# Shaping a minibinder against a prevent-host-death protein

How do you cover exposed hydrophobic side chains without stranding the polar groups between them? This site on an Actinomycetes prevent-host-death protein poses that problem twice: on a helix mixing tryptophan with hydroxyls and carboxylates, and along a loop mixing greasy side chains with open backbone.

Target, possibly one domain of the protein: MSGRRKMFQSSELSRHPAPVFDAAEDAPVEVTRRDGRPLVLMSADESDERDELLALAGQIIAITTRAGEDSLGDRFAERFDWMLALDADDRERCAGALVEASRAAFATGRAHLAVAELASWRSTAIALAEGLRATELDWLAEPLPVERP

Starting binder: SEEDKARQRLLIQLHKDLNKFFDSEGVDLTHEFLMELAEKALQVVAAGSIPYSPEMSDEEKAEVFRQFLRLIANGKVEVDPELVEIIKKFLQ

Predicted complex (target, then binder):
């Protein structure tokens, strides 16, 4: 596994900015300078997602270091109020998924893993509040036998 | 009932996974369209027409969801006509 960033000289950025910007859209790049410390250039989205990951990690630390007997899901719901649209079992699943996605994000350096998980759970919780329901519908005619979940 | 709870949980998982799928593909759907897709996907999974499992890899889920979307594009699963056009464009 290589975590090494693509590297550009600052003179390359000055003369030919488009390849540097294109590379930065894909992943953070390093811009080296003759008379200064290297800088990192990344998309605003990457930067925002890293900030979101740090904020989520801060919440996880606060939740997991608190003394008490309440479940992980209940503790998460105190901090993420949209989780109140989830039932107790789903709050536990959501909490576990967010911890695991955060661990994966830090281990790989890919903040999007955690941000996407958080966004998908929040979107689903909002949908539940708006009436997303397994409905009793006429089920599709089936060419094969159906095993229920 | 327990069957109703299992169906609801599967719906939640489908909605979440469809959201992640379209996000990864850069397709922006309205709340209403995503809810409709999740509800139809539940019916299709329950019928055994696509082999969705929550434990699948993201790559496996993406392939299953493309199969589901092809059913819609081919008229086998009915959704809002505007949504059909979005799906056809995506599958091009």
């Amino acid at each position: 596994m290589s975590g090494r960033r693509k590297m550009f000289q600052s003179s390359e950025l000055s003369r030919h900015p488009a390849p540097v910007f294109d590379a930065a859209e894909d992943a953070p790049v390093e811009v080296t300078r003759r008379d200064g410390r290297p800088l990192v250039l990344m998309s605003a989205d990457e930067s925002d997602e890293r900030d979101e990951l740090l904020a989520l990690a801060g919440q996880i630390i606060a939740i997991t270091t608190r003394a008490g007997e309440d479940s992980l899901g209940d503790r998460f719901a105190e901090r993420f109020d949209w989780m109140l649209a989830l039932d107790a079992d789903d709050r536990e699943r959501c909490a576990g998924a967010l911890v695991e996605a955060s661990r994966a994000a830090f281990a790989t350096g890919r903040a999007h893993l955690a941000v996407a998980e958080l966004a998908s759970w929040r979107s689903t919780a909002i949908a539940l509040a708006e009436g997303l329901r397994a409905t009793e519908l006429d089920w599709l005619a089936e060419p094969l036998p159906v095993e229920r979940p | 009932s327990e069957e109703d709870k299992a169906r609801q949980r599967l719906l939640i998982q489908l909605h979440k996974d469809l959201n992640k799928f379209f996000d990864s593909e850069g397709v922006d759907l309205t709340h209403e369209f995503l809810m409709e897709l999740a509800e139809k996907a539940l019916q299709v999974v329950a019928a055994g027409s696509i082999p969705y499992s929550p434990e699948m890899s993201d790559e496996e889920k993406a392939e299953v969801f493309r199969q589901f979307l092809r059913l819609i594009a081919n008229g086998k699963v009915e959704v809002d006509p505007e949504l059909v056009e979005i799906i056809k464009k995506f599958l091009q």

All structures and outcomes here are computed from predicted interfaces, and none is measured. Each round is compared with the working design, the best so far. Changes are always in the binder, and residues numbered above 100 are always the target's.

## Helix 1 and its neighbors

Round 1, Q8S/L34F, is predicted to bind far more weakly. Binder Gln8, in helix 1, hydrogen-bonds to the backbone of Leu132 and Ala134. Serine, probably too short, loses those bonds, and the pose shifts. Position 34 in helix 2 only grazes Ser123 either way, so I suspect Ser8, though the pairing prevents proof.

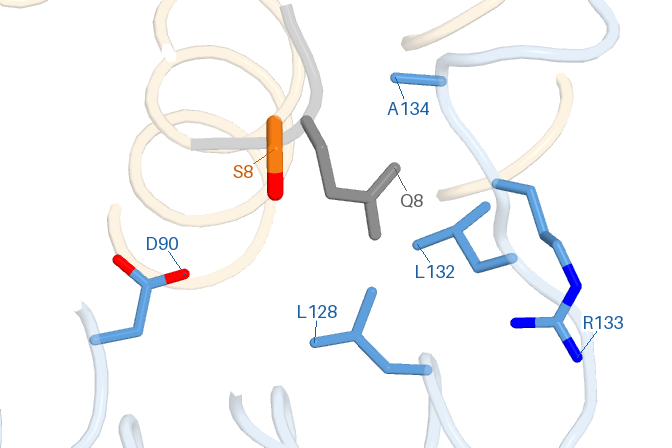
Q8S near target Asp90, Leu132 and Ala134, with the old side chain gray, the new one orange and target residues blue. These views use one predicted model apiece and draw its polar contacts as dashes; the text goes by what most predictions agree on, which may be fewer bonds.

Round 2, K16Q/A47L, leaves predicted binding about level and is not kept. Gln16 gives up lysine's salt bridge to Glu117 but lies against Trp121 and Thr124, suggesting the bridge is dispensable. In helix 2, Leu47 touches Leu140 as alanine does.

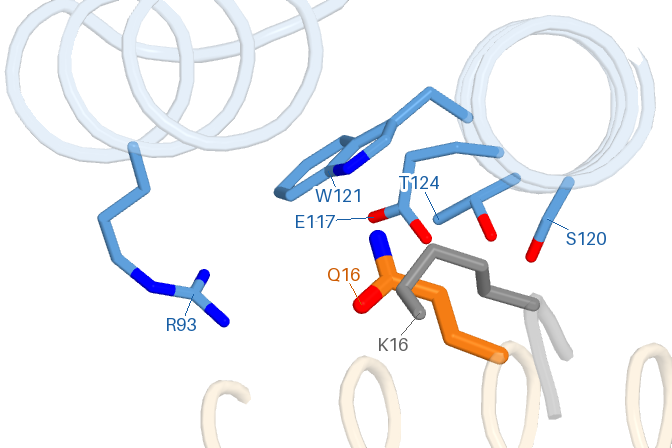
K16Q beside target Glu117, Trp121 and Thr124.

With Q8L/L10Y in round 3, the model finds binding much less likely. It cannot place the binder reliably, so the new contacts are unknown. Leucine's side chain cannot make Gln8's hydrogen bonds, although tyrosine could also disturb position 10, which previously has no lasting target contact.

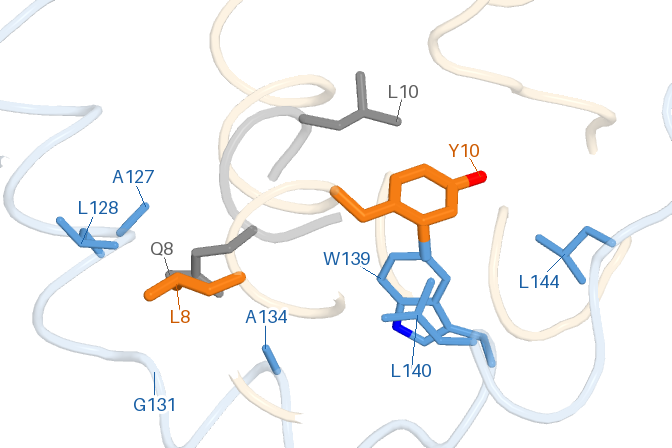
Q8L/L10Y with target Leu128, Ala134 and Trp139.

Round 4 brings R7K/E39K, and the score hardly moves. Lys7 rests against Trp139 as arginine does, both offering a long stem to the ring. Lys39 in helix 2 keeps the Leu132 contact and adds Leu137, so the charge reversal appears tolerated. Neither change is carried forward.

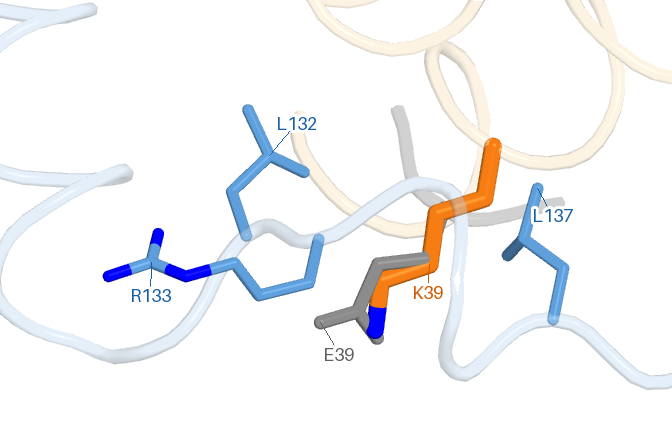
E39K beside target Leu132 and Leu137.

Q8M/H15Q, in round 5, is predicted to destabilize the complex severely. No trustworthy pose emerges. Besides replacing Gln8, it removes binder His15, whose ring nestles among Ser123, Thr124, Ala127 and Leu132 and hydrogen-bonds to Thr124. Either loss could be responsible.

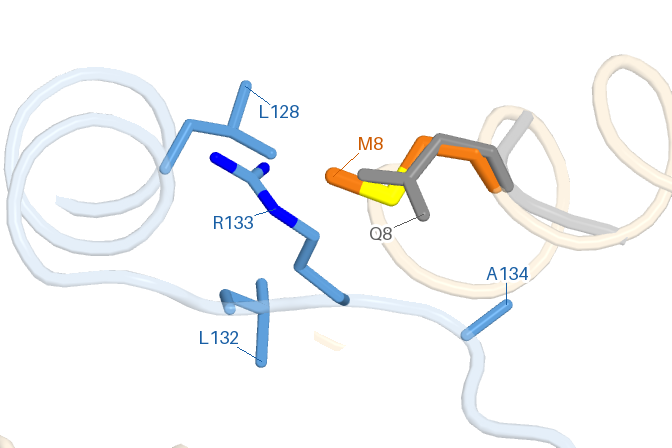
Q8M laid onto the earlier pose, near target Leu132 and Ala134.

## The Glu117 patch and the end of helix 2

Round 6, K20W/A47E, is predicted to diminish binding. Lys20 in helix 1 forms a salt bridge with Glu117 and leans on Ser120, whereas tryptophan merely brushes Ala116 and Ser120. Glu47 loses Leu140 and only skims Leu144. Both positions give up contacts, so I cannot divide the blame.

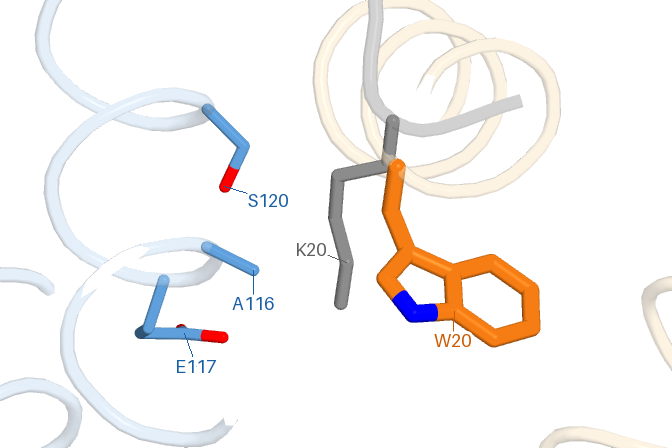
K20W near target Ala116, Glu117 and Ser120.

In round 7, K20E/M35I is far inferior by the score. Ile35 in helix 2 retains methionine's contacts with Ala127 and Leu132. Glu20 gains a hydrogen bond to Ser120 but puts a negative charge beside Glu117. Swapping attraction for repulsion is the likelier cause, consistent with round 6.

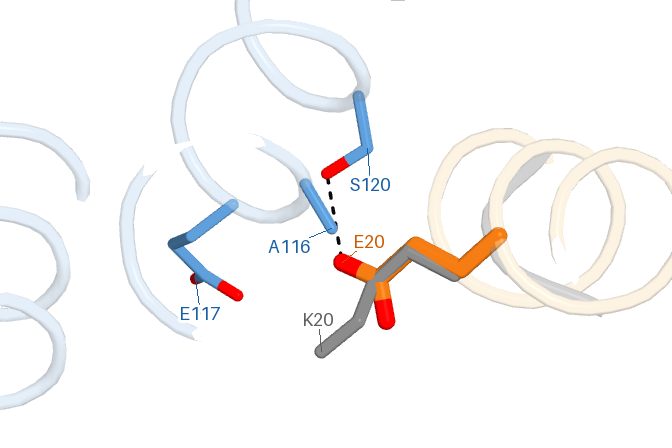
K20E beside target Glu117 and Ser120.

Round 8, A47S/V84A, is predicted to bind more tightly and becomes the working design. Ser47 loses alanine's steady contact with Leu140, and position 84 in helix 4 has no persistent target contact before or after. The contacts do not explain this gain, and neither change can take the credit alone.

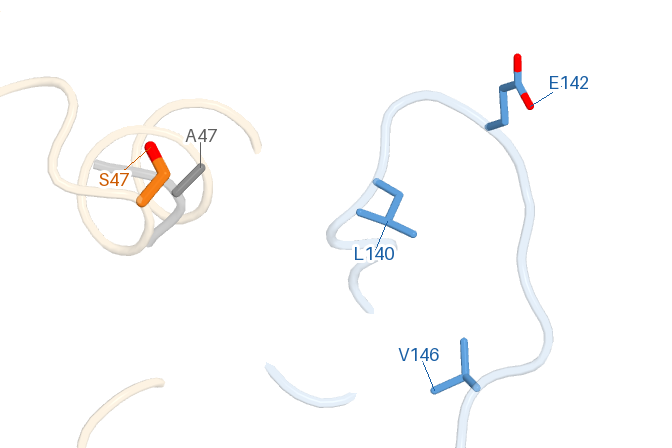
A47S with target Leu140, Glu142 and Val146.

## Around the target's tryptophans

Round 9 combines K16V/T30S and is much less likely to bind, by the model. Valine removes the Glu117 salt bridge and favors helices less than lysine, while binder Thr30 sits in a loop without regular target contact. The pose is too uncertain to show what goes wrong.

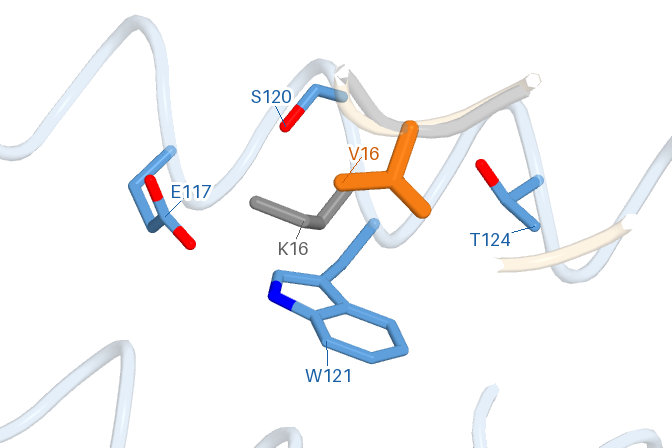
K16V laid onto the earlier pose, near target Glu117, Trp121 and Thr124.

Weaker binding is predicted for round 10, R7Q/Q43N. Gln7 still meets Trp139. In helix 2, Asn43 preserves glutamine's Trp139 contact and hydrogen bond to the Asp138 backbone, and adds Leu140. Binder Arg9 loses its salt bridge to target Asp89, but the local contacts offer no clear explanation.

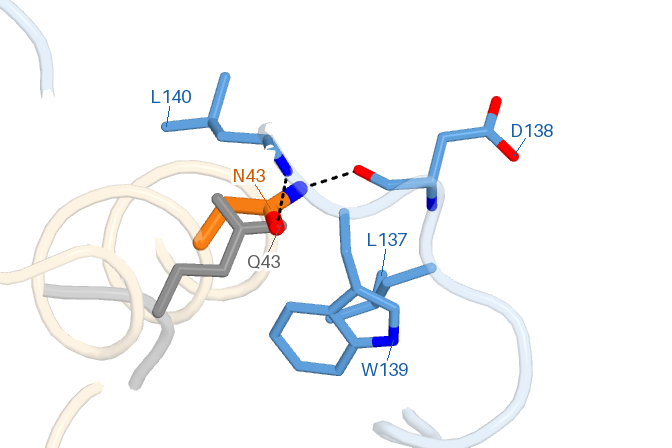
Q43N among target Asp138, Trp139 and Leu140.

Round 11, R7K/K16V, is predicted to boost binding, and both changes join the working design. Lys7 stays against Trp139. Val16 gives up Glu117 and Ser120 but sits against Trp121 and Thr124, keeping the backbone hydrogen bond to Thr124. A compact hydrophobe plausibly suits that surface, yet K16V also appears in round 9's steep drop, so its value seems to depend on context. The Arg9 bridge to target Asp89 disappears here too, making it a poor explanation for round 10.

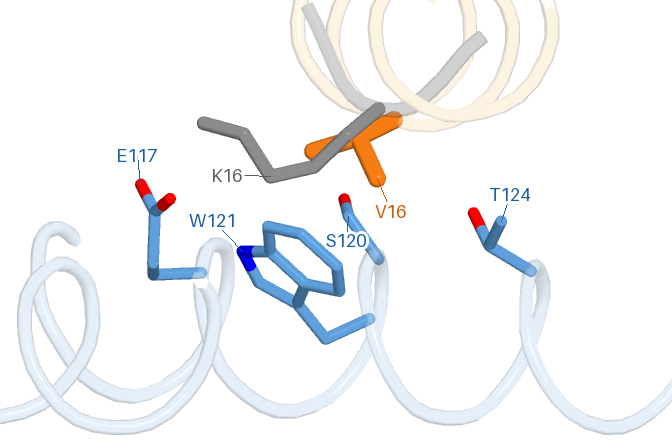
K16V beside target Glu117, Trp121 and Thr124.

## The target's tail, helix and loop

R70K/L71D in round 12 sharply diminishes predicted binding. In helix 3, Arg70 only grazes Glu147, and Leu71 is just within reach of Leu144 and Pro145. The variant has no dependable pose. Losing such light contacts seems insufficient, so aspartate may instead be disrupting the binder's own hydrophobic packing.

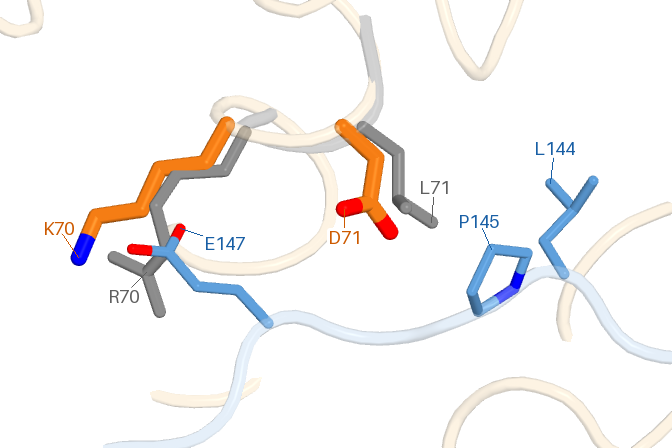
R70K/L71D laid onto the earlier pose, near target Leu144, Pro145 and Glu147.

Round 13, Q8E/H15L, comes out far inferior by the score. Again the model cannot settle on a pose. Glutamate has glutamine's shape but no side-chain donor for backbone carbonyls, and leucine cannot reproduce His15's hydrogen bond to Thr124. As in round 5, the two effects are inseparable.

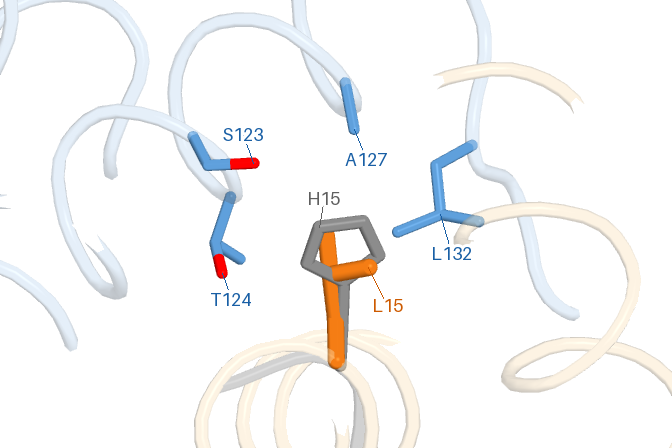
H15L laid onto the earlier pose, among target Ser123, Thr124, Ala127 and Leu132.

For round 14, K7R/N19H, the prediction is a much less stable complex. Its placement is unreliable. Arg7 is accommodated beside Trp139 in earlier designs, which points toward position 19 in helix 1. Asn19 lies against Ser120 and hydrogen-bonds to Ser123, and a bulkier ring may not fit there.

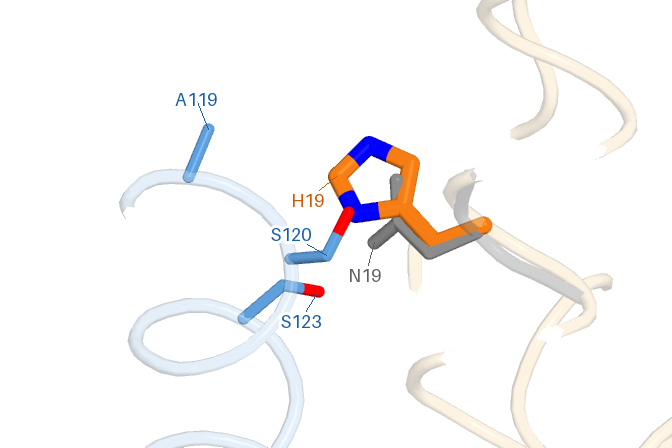
N19H laid onto the earlier pose, near target Ser120 and Ser123.

Round 15, L42M/A46V, makes little difference to predicted binding and is not adopted. Both positions are in helix 2. Met42 keeps Leu137 and Trp139 but loses Ala134, Val46 meets Trp139 as alanine does, and binder Arg9 regains target Asp89. This patch seems to tolerate modest hydrophobic swaps.

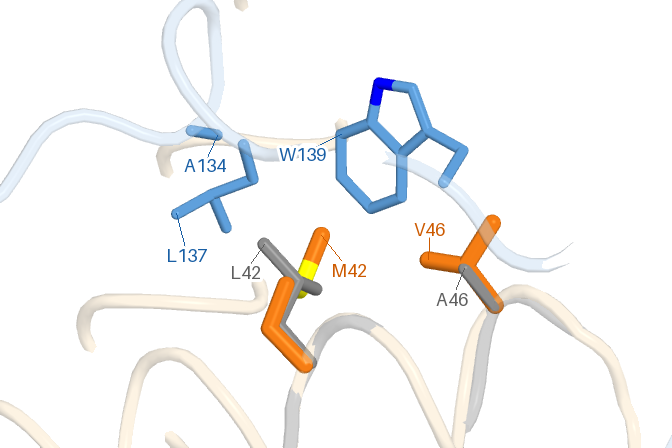
L42M/A46V beside target Ala134, Leu137 and Trp139.

## The whole interface

The best design is round 11's, carrying R7K/K16V/A47S/V84A. It is predicted to bind far more tightly than the start, with a confidently modelled interface in which Ser47 does touch Leu140.

Final binder: SEEDKAKQRLLIQLHVDLNKFFDSEGVDLTHEFLMELAEKALQVVASGSIPYSPEMSDEEKAEVFRQFLRLIANGKVEVDPELAEIIKKFLQ

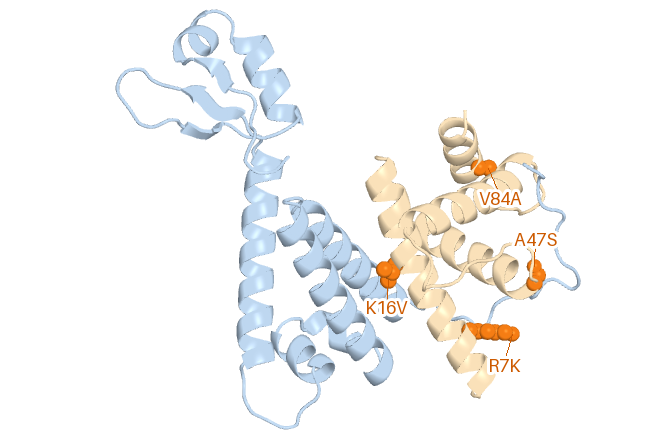
The final complex, with the target pale blue, the binder pale orange and side chains that differ from the start as orange spheres.

The predictions favor a binder whose first helix supplies well-matched polar groups: Gln8 for the Leu132 and Ala134 backbone, His15 for Thr124, Asn19 for Ser123 and positively charged Lys20 for Glu117. Every variant replacing one of these fares worse, though always alongside a second change.

Around them, the favored design lays nonpolar surface against the target. Binder Leu11 and Met35 cover Leu132, Ile12 and Val16 meet Trp121, and Leu42, Ala46 and the stems of Lys7 and Gln43 surround Trp139. Position 16 can do without a salt bridge, and extra bulk at 46 or 47 brings no evident benefit.

The changes to avoid, by these predictions, are an acid or bulky aromatic at 20, loss of the hydrogen-bonding groups at 8 and 15, a larger ring at 19, and probably a charge in place of Leu71.